Sequence changes in a nanobody designed against a HicA family toxin

The target is a bacterial HicA family toxin from a type II toxin-antitoxin system.

Target sequence: MPHQHLRTLSQLFAHPTSHNIHWRDVIHLFNTLGGTTEQTKHDHLKVKFTDREMTFPIPRGSGSTLQSDHEISAIRRFLKECGFAPSEPSA

Starting nanobody (VHH), numbered sequentially along the chain: QVQLAESGGGLVQPGGSLRLSCSASGGTSSLLVMGWYRQAPGKQRELVASILAARRTVTNYADSVKGRFTISRDNVEKRVYLEMNNLKPEDTAVYYCNAMNGNRDYWGQGTQVTVSS

Structure prediction before any mutation:
Amino acid sequence: MPHQHLRTLSQLFAHPTSHNIHWRDVIHLFNTLGGTTEQTKHDHLKVKFTDREMTFPIPRGSGSTLQSDHEISAIRRFLKECGFAPSEPSA
Amino acid sequence: QVQLAESGGGLVQPGGSLRLSCSASGGTSSLLVMGWYRQAPGKQRELVASILAARRTVTNYADSVKGRFTISRDNVEKRVYLEMNNLKPEDTAVYYCNAMNGNRDYWGQGTQVTVSS
């Protein structure tokens, strides 16, 4: 396995917020966790797990990193709802 | 500080079994991924198995150990296990427990596993 996809999961929940996370790695992570991904319309990513789905705007034409805390927070909330986040607050 | 402690290594004949254990202590509430890596002399450290420490269980295995090794965890105590069956000489290595918290990796001191006739 050339990449550690679960490392991206850990990075998404890092404090302070990581600015070194690429959208392609987030897509790979979703697929690794058993989700299906589809780019719908220009610059949108649809992600579906068994009982949840969400659509994220993503930058076109780039190996772009996540650009804002809002993007990271939205991904964190979605992953938490799907059961892939730490279930307890940080101490 | 997160601290990791391994146990269960040893010398075993080919075809034998061992069970490795790792416990995590310290600020463990934010640990999300735990697992096992191994390093043989002259080789790079490689992933053996990993497990997600969240509500859902997700595991990954190196291709070379699939069907022979099983990773599991204790949901409450941040403890992971590696059941190693049908061991081969190629499995000889120092096995390290690993845990991830954001961009940080935490490592145990390692436990030697030797598979030899």

All structures and effects on binding described here come from computation, and none has been tested by experiment.

The first mutant carries G102->L in CDR3 of the nanobody, where the glycine backbone hydrogen bonds to target S10. Computed binding goes down, and the starting design remains the parent sequence. The mutant has no reliably modeled position on the target, so its contacts are unknown. A branched side chain may be too bulky where the backbone approaches the target helix so closely.

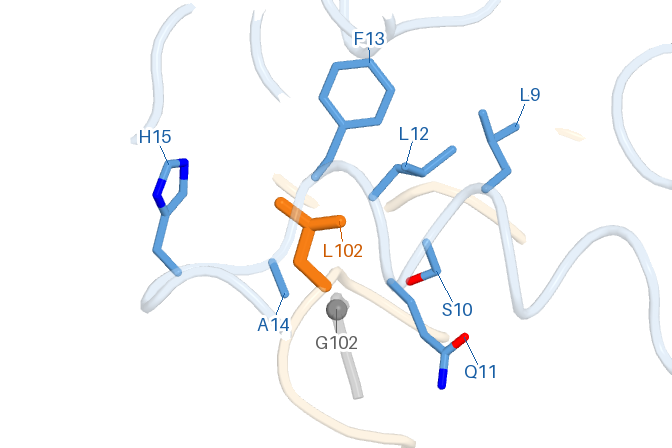
G102->L overlaid on the parent pose near target S10, Q11 and A14, with the old side chain gray, the new one orange and target residues blue. In every panel, a dashed line is a polar contact in that particular model; the text follows the consensus of the predictions, so the two can differ.

L32->V shortens a CDR1 side chain that rests against target L9, S10 and P86. Computed binding holds steady, and the change is not kept. Valine reaches the same residues, while nanobody A53 and N101 gain backbone hydrogen bonds to target S87 and S10, respectively. This largely nonpolar patch apparently does not need the full length of leucine.

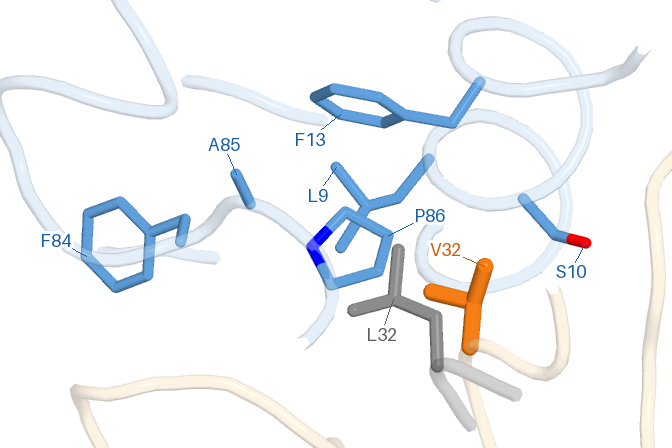
L32->V beside target L9, S10 and P86.

The next mutant combines L32->F/G102->S/N103->Y. In the parent sequence, L32 contacts target L9, S10 and P86, G102 bonds to target S10, and N103 in CDR3 hydrogen bonds to target Q11. There is no appreciable change in computed binding, so the parent sequence stays. The nanobody repositions, with F32 adding target F13, S102 lying against target A14 and Y103 finding no lasting partner. Framework Y37 also meets target M1 and P2. New nonpolar contacts may offset the lost hydrogen bonds, but the individual effects cannot be separated.

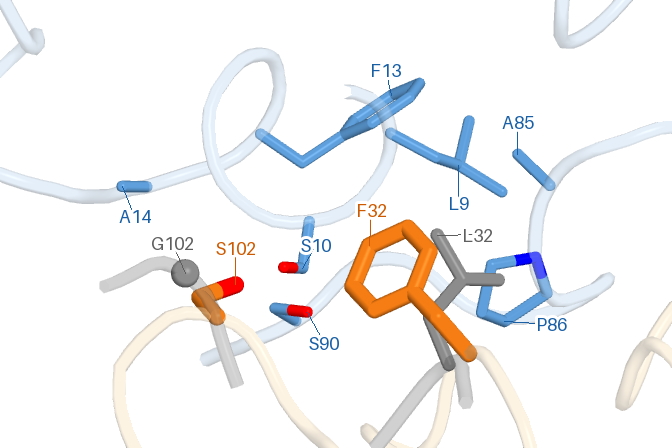
L32->F and G102->S with target L9, S10, F13, A14 and P86.

D105->E lengthens the CDR3 side chain that forms a salt bridge with target R7. Computed binding stays level, and aspartate is retained. Glutamate preserves the bridge, although nanobody R55 and N103 lose their hydrogen bonds to the target E81 backbone and Q11, respectively. The flexible arginine seems able to pair with an acid of either length.

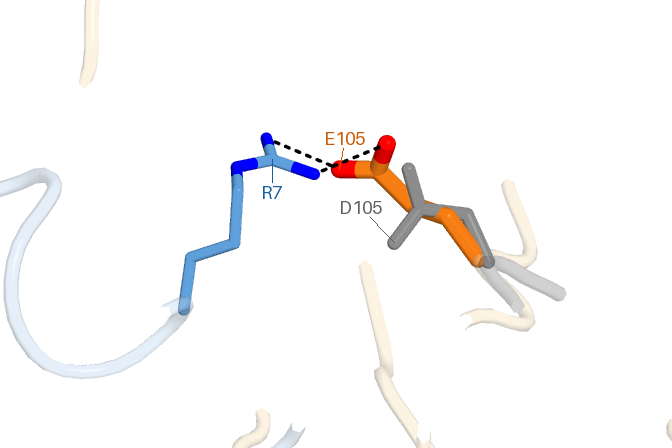
D105->E next to target R7.

L31->I alters a CDR1 residue that has no persistent contact with the target. Computed binding goes up, and this mutant becomes the parent sequence. I31 makes no lasting contact either, but the nanobody settles differently. Its Y37 hydrogen bonds to target R7, A54 meets target A85, and R55 bonds to the backbone of target C82 instead of E81. Contacts of nanobody L32 with target L9 and of R55 with target G83 are lost. The benefit is probably indirect, perhaps because branching close to the backbone alters the shape of CDR1.

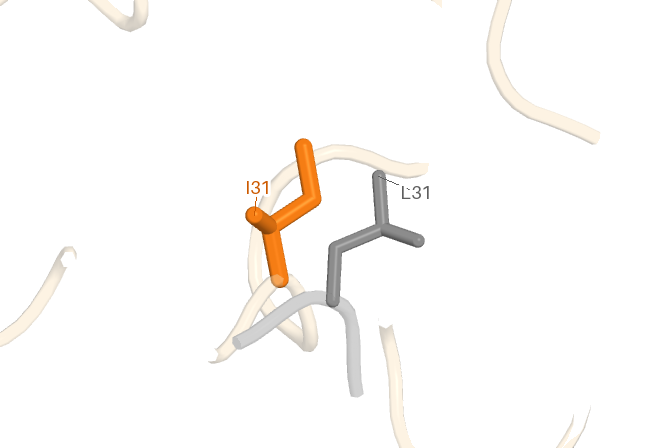
L31->I, with no target residue close enough to be drawn.

A53->L enlarges a CDR2 residue that makes no consistent target contact in this parent sequence. The mutant leaves computed binding about where it was and is set aside. L53 only grazes target P86 and S87. As the nanobody moves, L32 regains target L9 and R56 bonds to the backbone of target C82 and G83, while the new Y37, A54 and R55 contacts of the previous mutant disappear. These exchanges may roughly cancel.

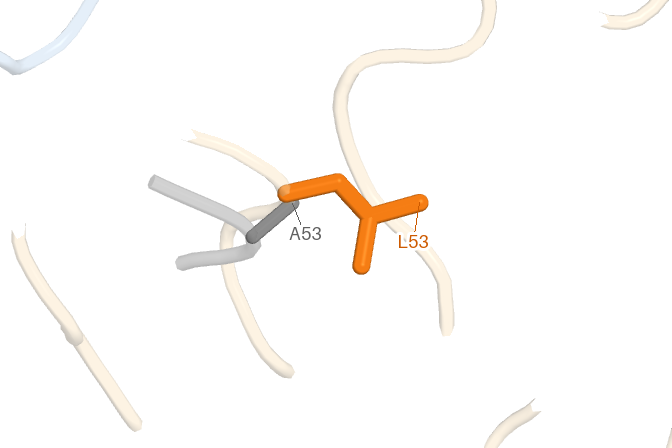
A53->L, shown without target residues because none lies near enough.

N103->W replaces a CDR3 asparagine that now hydrogen bonds to the backbone of target H15. Computed binding goes down sharply, and the change is rejected. No dependable arrangement of the complex emerges. Tryptophan may be unable to replace the amide's bond or fit this site. Tyrosine was tolerated here alongside other changes in an earlier parent sequence, so aromatic rings are not excluded in general.

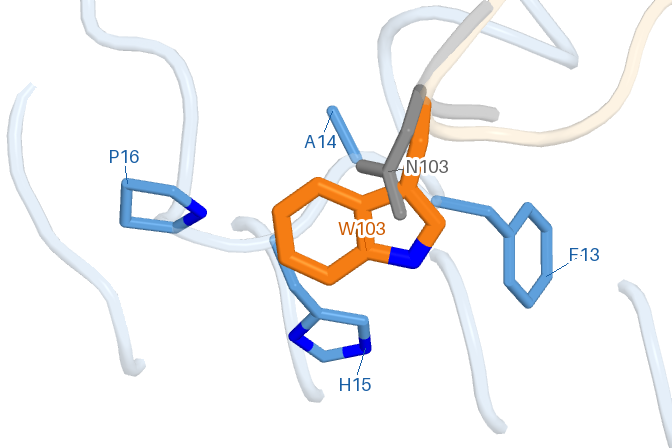
N103->W overlaid on the parent pose near target F13, A14, H15 and P16.

L32->A/T57->S/V58->N changes CDR1 and CDR2 together. Beforehand, L32 touches target F13, T57 has no regular partner, and V58 rests on target L33. With these changes computed binding goes up, and all three are carried forward. A32 sits against target L9 and S10, S57 stays out of contact, and N58 only brushes target L33 and F84. The nanobody reorients so that Y37 hydrogen bonds to target H3 instead of R7, L52 meets target L6, and A53 pairs backbone to backbone with target S87. The A54 contact with target A85 and the R55 bond to target C82 are lost. Smaller side chains may permit a closer fit, though no single change can be credited.

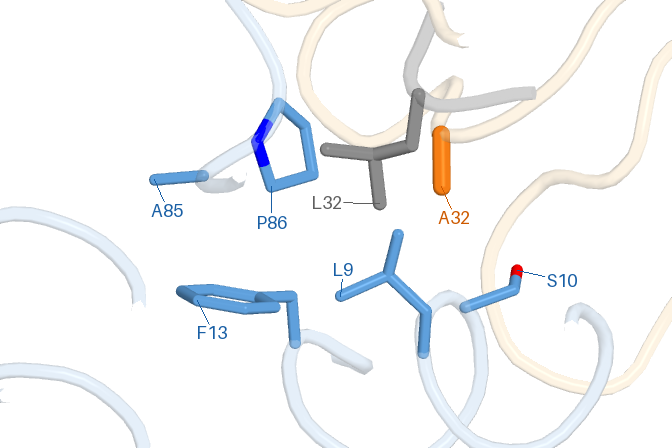
L32->A with target L9, S10, F13 and P86.

A32->E puts a charge at the CDR1 position that contacts target L9 and S10. The result is a large drop in computed binding, so alanine stays. The modeling cannot place this mutant with confidence. A likely cause is the cost of removing a carboxylate from water and pressing it against a mostly nonpolar surface.

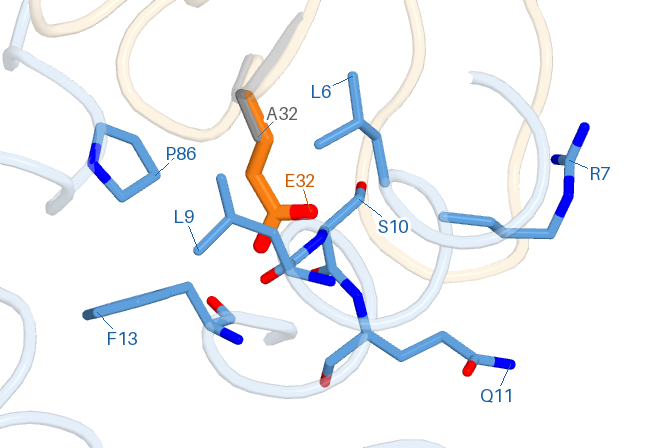
A32->E overlaid on the parent pose near target L6, L9, S10 and P86.

D105->Y exchanges the acidic partner of target R7 for an aromatic residue. Computed binding falls steeply, and the parent sequence is unchanged. Here too the position of the nanobody is uncertain. Tyrosine is uncharged and cannot form the salt bridge, which suggests that the charge pair helps anchor CDR3, although the added bulk could also matter.

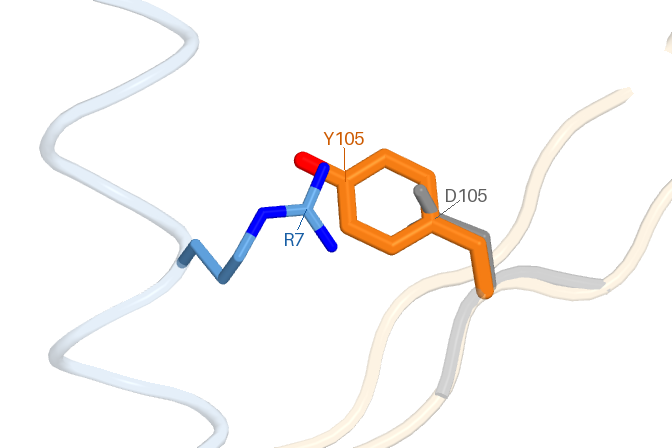
D105->Y overlaid on the parent pose beside target R7.

D105->E is tested again in the current parent sequence, where aspartate still pairs with target R7. Computed binding is essentially unchanged, and glutamate is not adopted. E105 keeps the salt bridge and also lies along the arginine. Together with the tyrosine result, this points to negative charge mattering more than side-chain length.

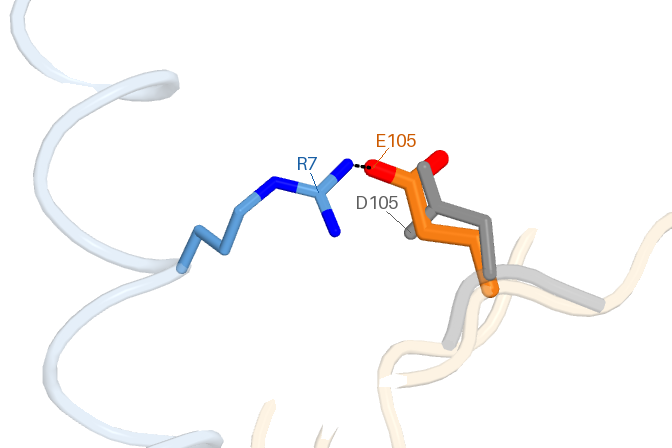
D105->E with target R7.

A32->F/A53->S/N58->V alters the residue against target L9 and S10, the one whose backbone bonds to target S87, and the one lightly touching target L33 and F84. Computed binding goes down by a wide margin, and none of the changes is kept. F32 adds target P86 and V58 sits more firmly on target L33 and F84, but S53 loses the backbone bond and only skims target A85, P86 and S87. Nanobody L52 moves from target L6 to L9, K78 loses its bond to target S87, and N101 loses its bond to target S10. The extra nonpolar contact apparently fails to compensate for the lost hydrogen bonds.

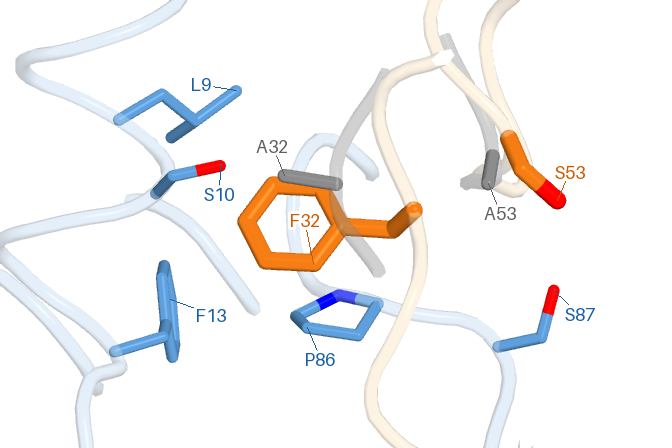
A32->F and A53->S near target L9, S10, P86 and S87.

A32->F is then made alone, replacing the methyl group that contacts target L9 and S10. Computed binding again goes down heavily, and alanine is retained. The ring adds target P86, and nanobody V33 and N98 gain contacts with target H3, but L47 leaves that histidine and the K78 and N101 bonds are lost once more. This change is therefore sufficient for a large loss. Since leucine, valine and, in combination, phenylalanine were all tolerated earlier, the restriction on size probably belongs to the present fit.

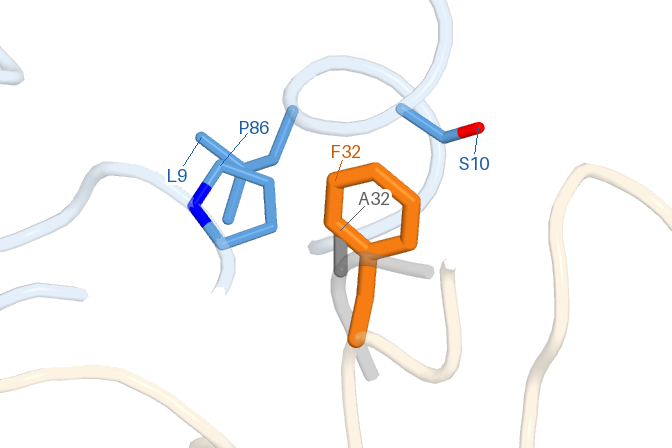
A32->F against target L9, S10 and P86.

R56->N changes a CDR2 residue that hydrogen bonds to the backbone of target C82 and G83 and lies against target G83 and F84. Computed binding goes down, so arginine stays. Asparagine preserves these contacts, and only the bond from nanobody K78 to target S87 disappears, so the local contacts do not explain the result well. The positive charge may be useful near target D51, with which R56 forms a salt bridge in the starting design.

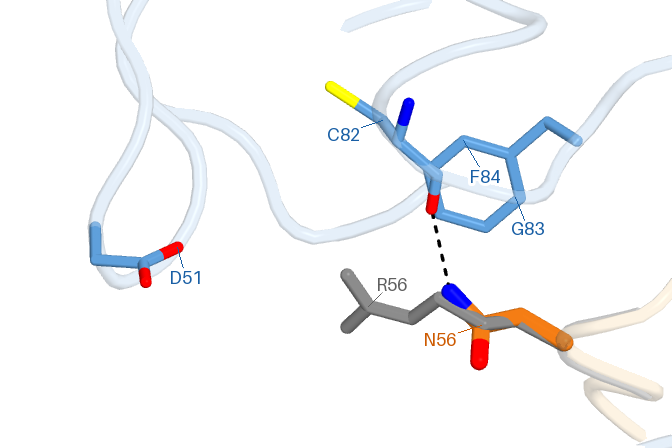
R56->N with target D51, C82, G83 and F84.

In A53->S/N58->V/M100->Y, the replaced residues provide the backbone bond to target S87, a light touch on target L33 and F84, and a CDR3 contact with target H3 and R7. A large decline in computed binding follows, and the mutant is discarded. Y100 contacts target R7 and S10 and hydrogen bonds to target Q11, but leaves H3. V58 meets target L6 and F84, while S53 again loses the backbone bond. Nanobody L52 trades target L6 and F84 for L9, and A32 trades target L9 for P86. These rearrangements may weaken the fit, but the responsible change is not isolated.

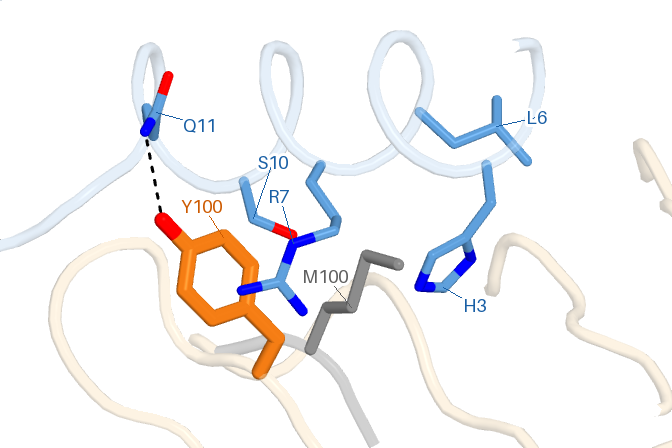
M100->Y among target H3, L6, R7, S10 and Q11.

A53->L is revisited now that the alanine backbone bonds to target S87. This time computed binding goes up, and the mutant becomes the parent sequence. L53 pairs with the backbone of both target S87 and E88, and nanobody T28, S29 and I31 gain backbone bonds to target S87. Contacts of nanobody A32 with target L9, L52 with target L6 and K78 with the target S87 backbone are lost. Because the gains involve backbone atoms, leucine probably helps position CDR1 and CDR2 against the target's C-terminal loop. Its earlier neutrality suggests that the effect depends on the intervening changes at positions 32, 57 and 58.

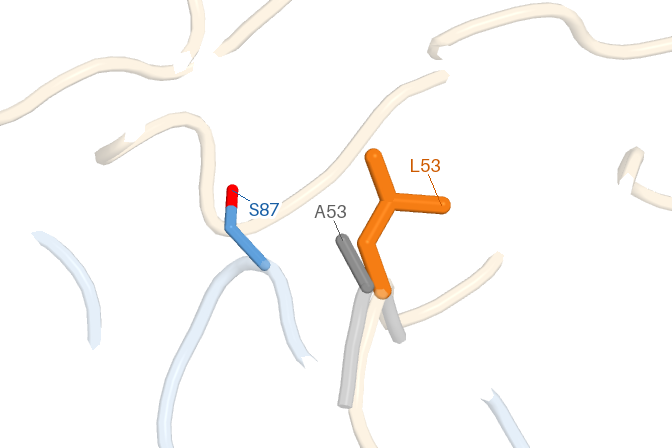
A53->L beside target S87.

The best design overall carries L31->I/L32->A/A53->L/T57->S/V58->N. Its computed binding is far above that of the starting design, and its interface is modeled with moderate confidence.

Final sequence: QVQLAESGGGLVQPGGSLRLSCSASGGTSSIAVMGWYRQAPGKQRELVASILLARRSNTNYADSVKGRFTISRDNVEKRVYLEMNNLKPEDTAVYYCNAMNGNRDYWGQGTQVTVSS

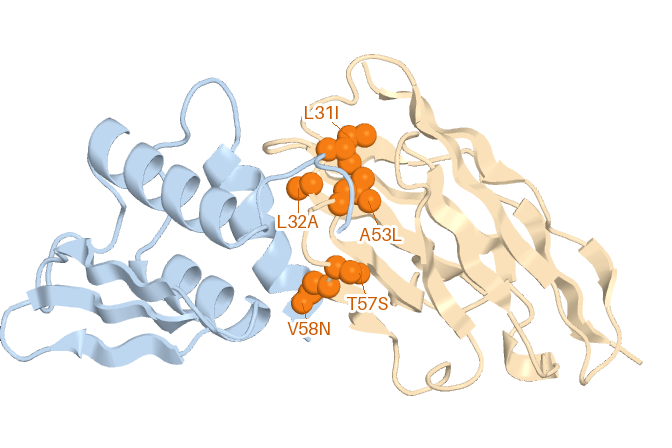
The whole final complex, with the target pale blue, the nanobody pale orange and side chains that differ from the start as orange spheres.

The predictions favor a binder that grips both the N-terminal helix and the C-terminal loop of this target. At the helix, they favor an acid at nanobody position 105 opposite target R7 and a small, uncharged residue at 32 against target S10 and P86. Nanobody G102 bonds to target S10, V33 covers target L6, and M100 spans target H3 and R7, with framework Y37 and L47 also meeting H3. At the loop, nonpolar L52 and A54 of the nanobody cover target F84, while R55 and R56 bond to the target backbone from K80 to G83 and pair with target E88 and D51, respectively. Isoleucine at 31 and, in this fit, leucine at 53 are favored, and both make backbone bonds to target S87.

The predictions argue against glutamate at nanobody position 32, or phenylalanine there in the later fit, and against leucine at 102, tryptophan at 103, tyrosine at 105 and asparagine at 56. Added bulk that gains a nonpolar contact at the expense of hydrogen bonds is not favored, and a change that is neutral in one parent sequence can merit another test once the fit has changed.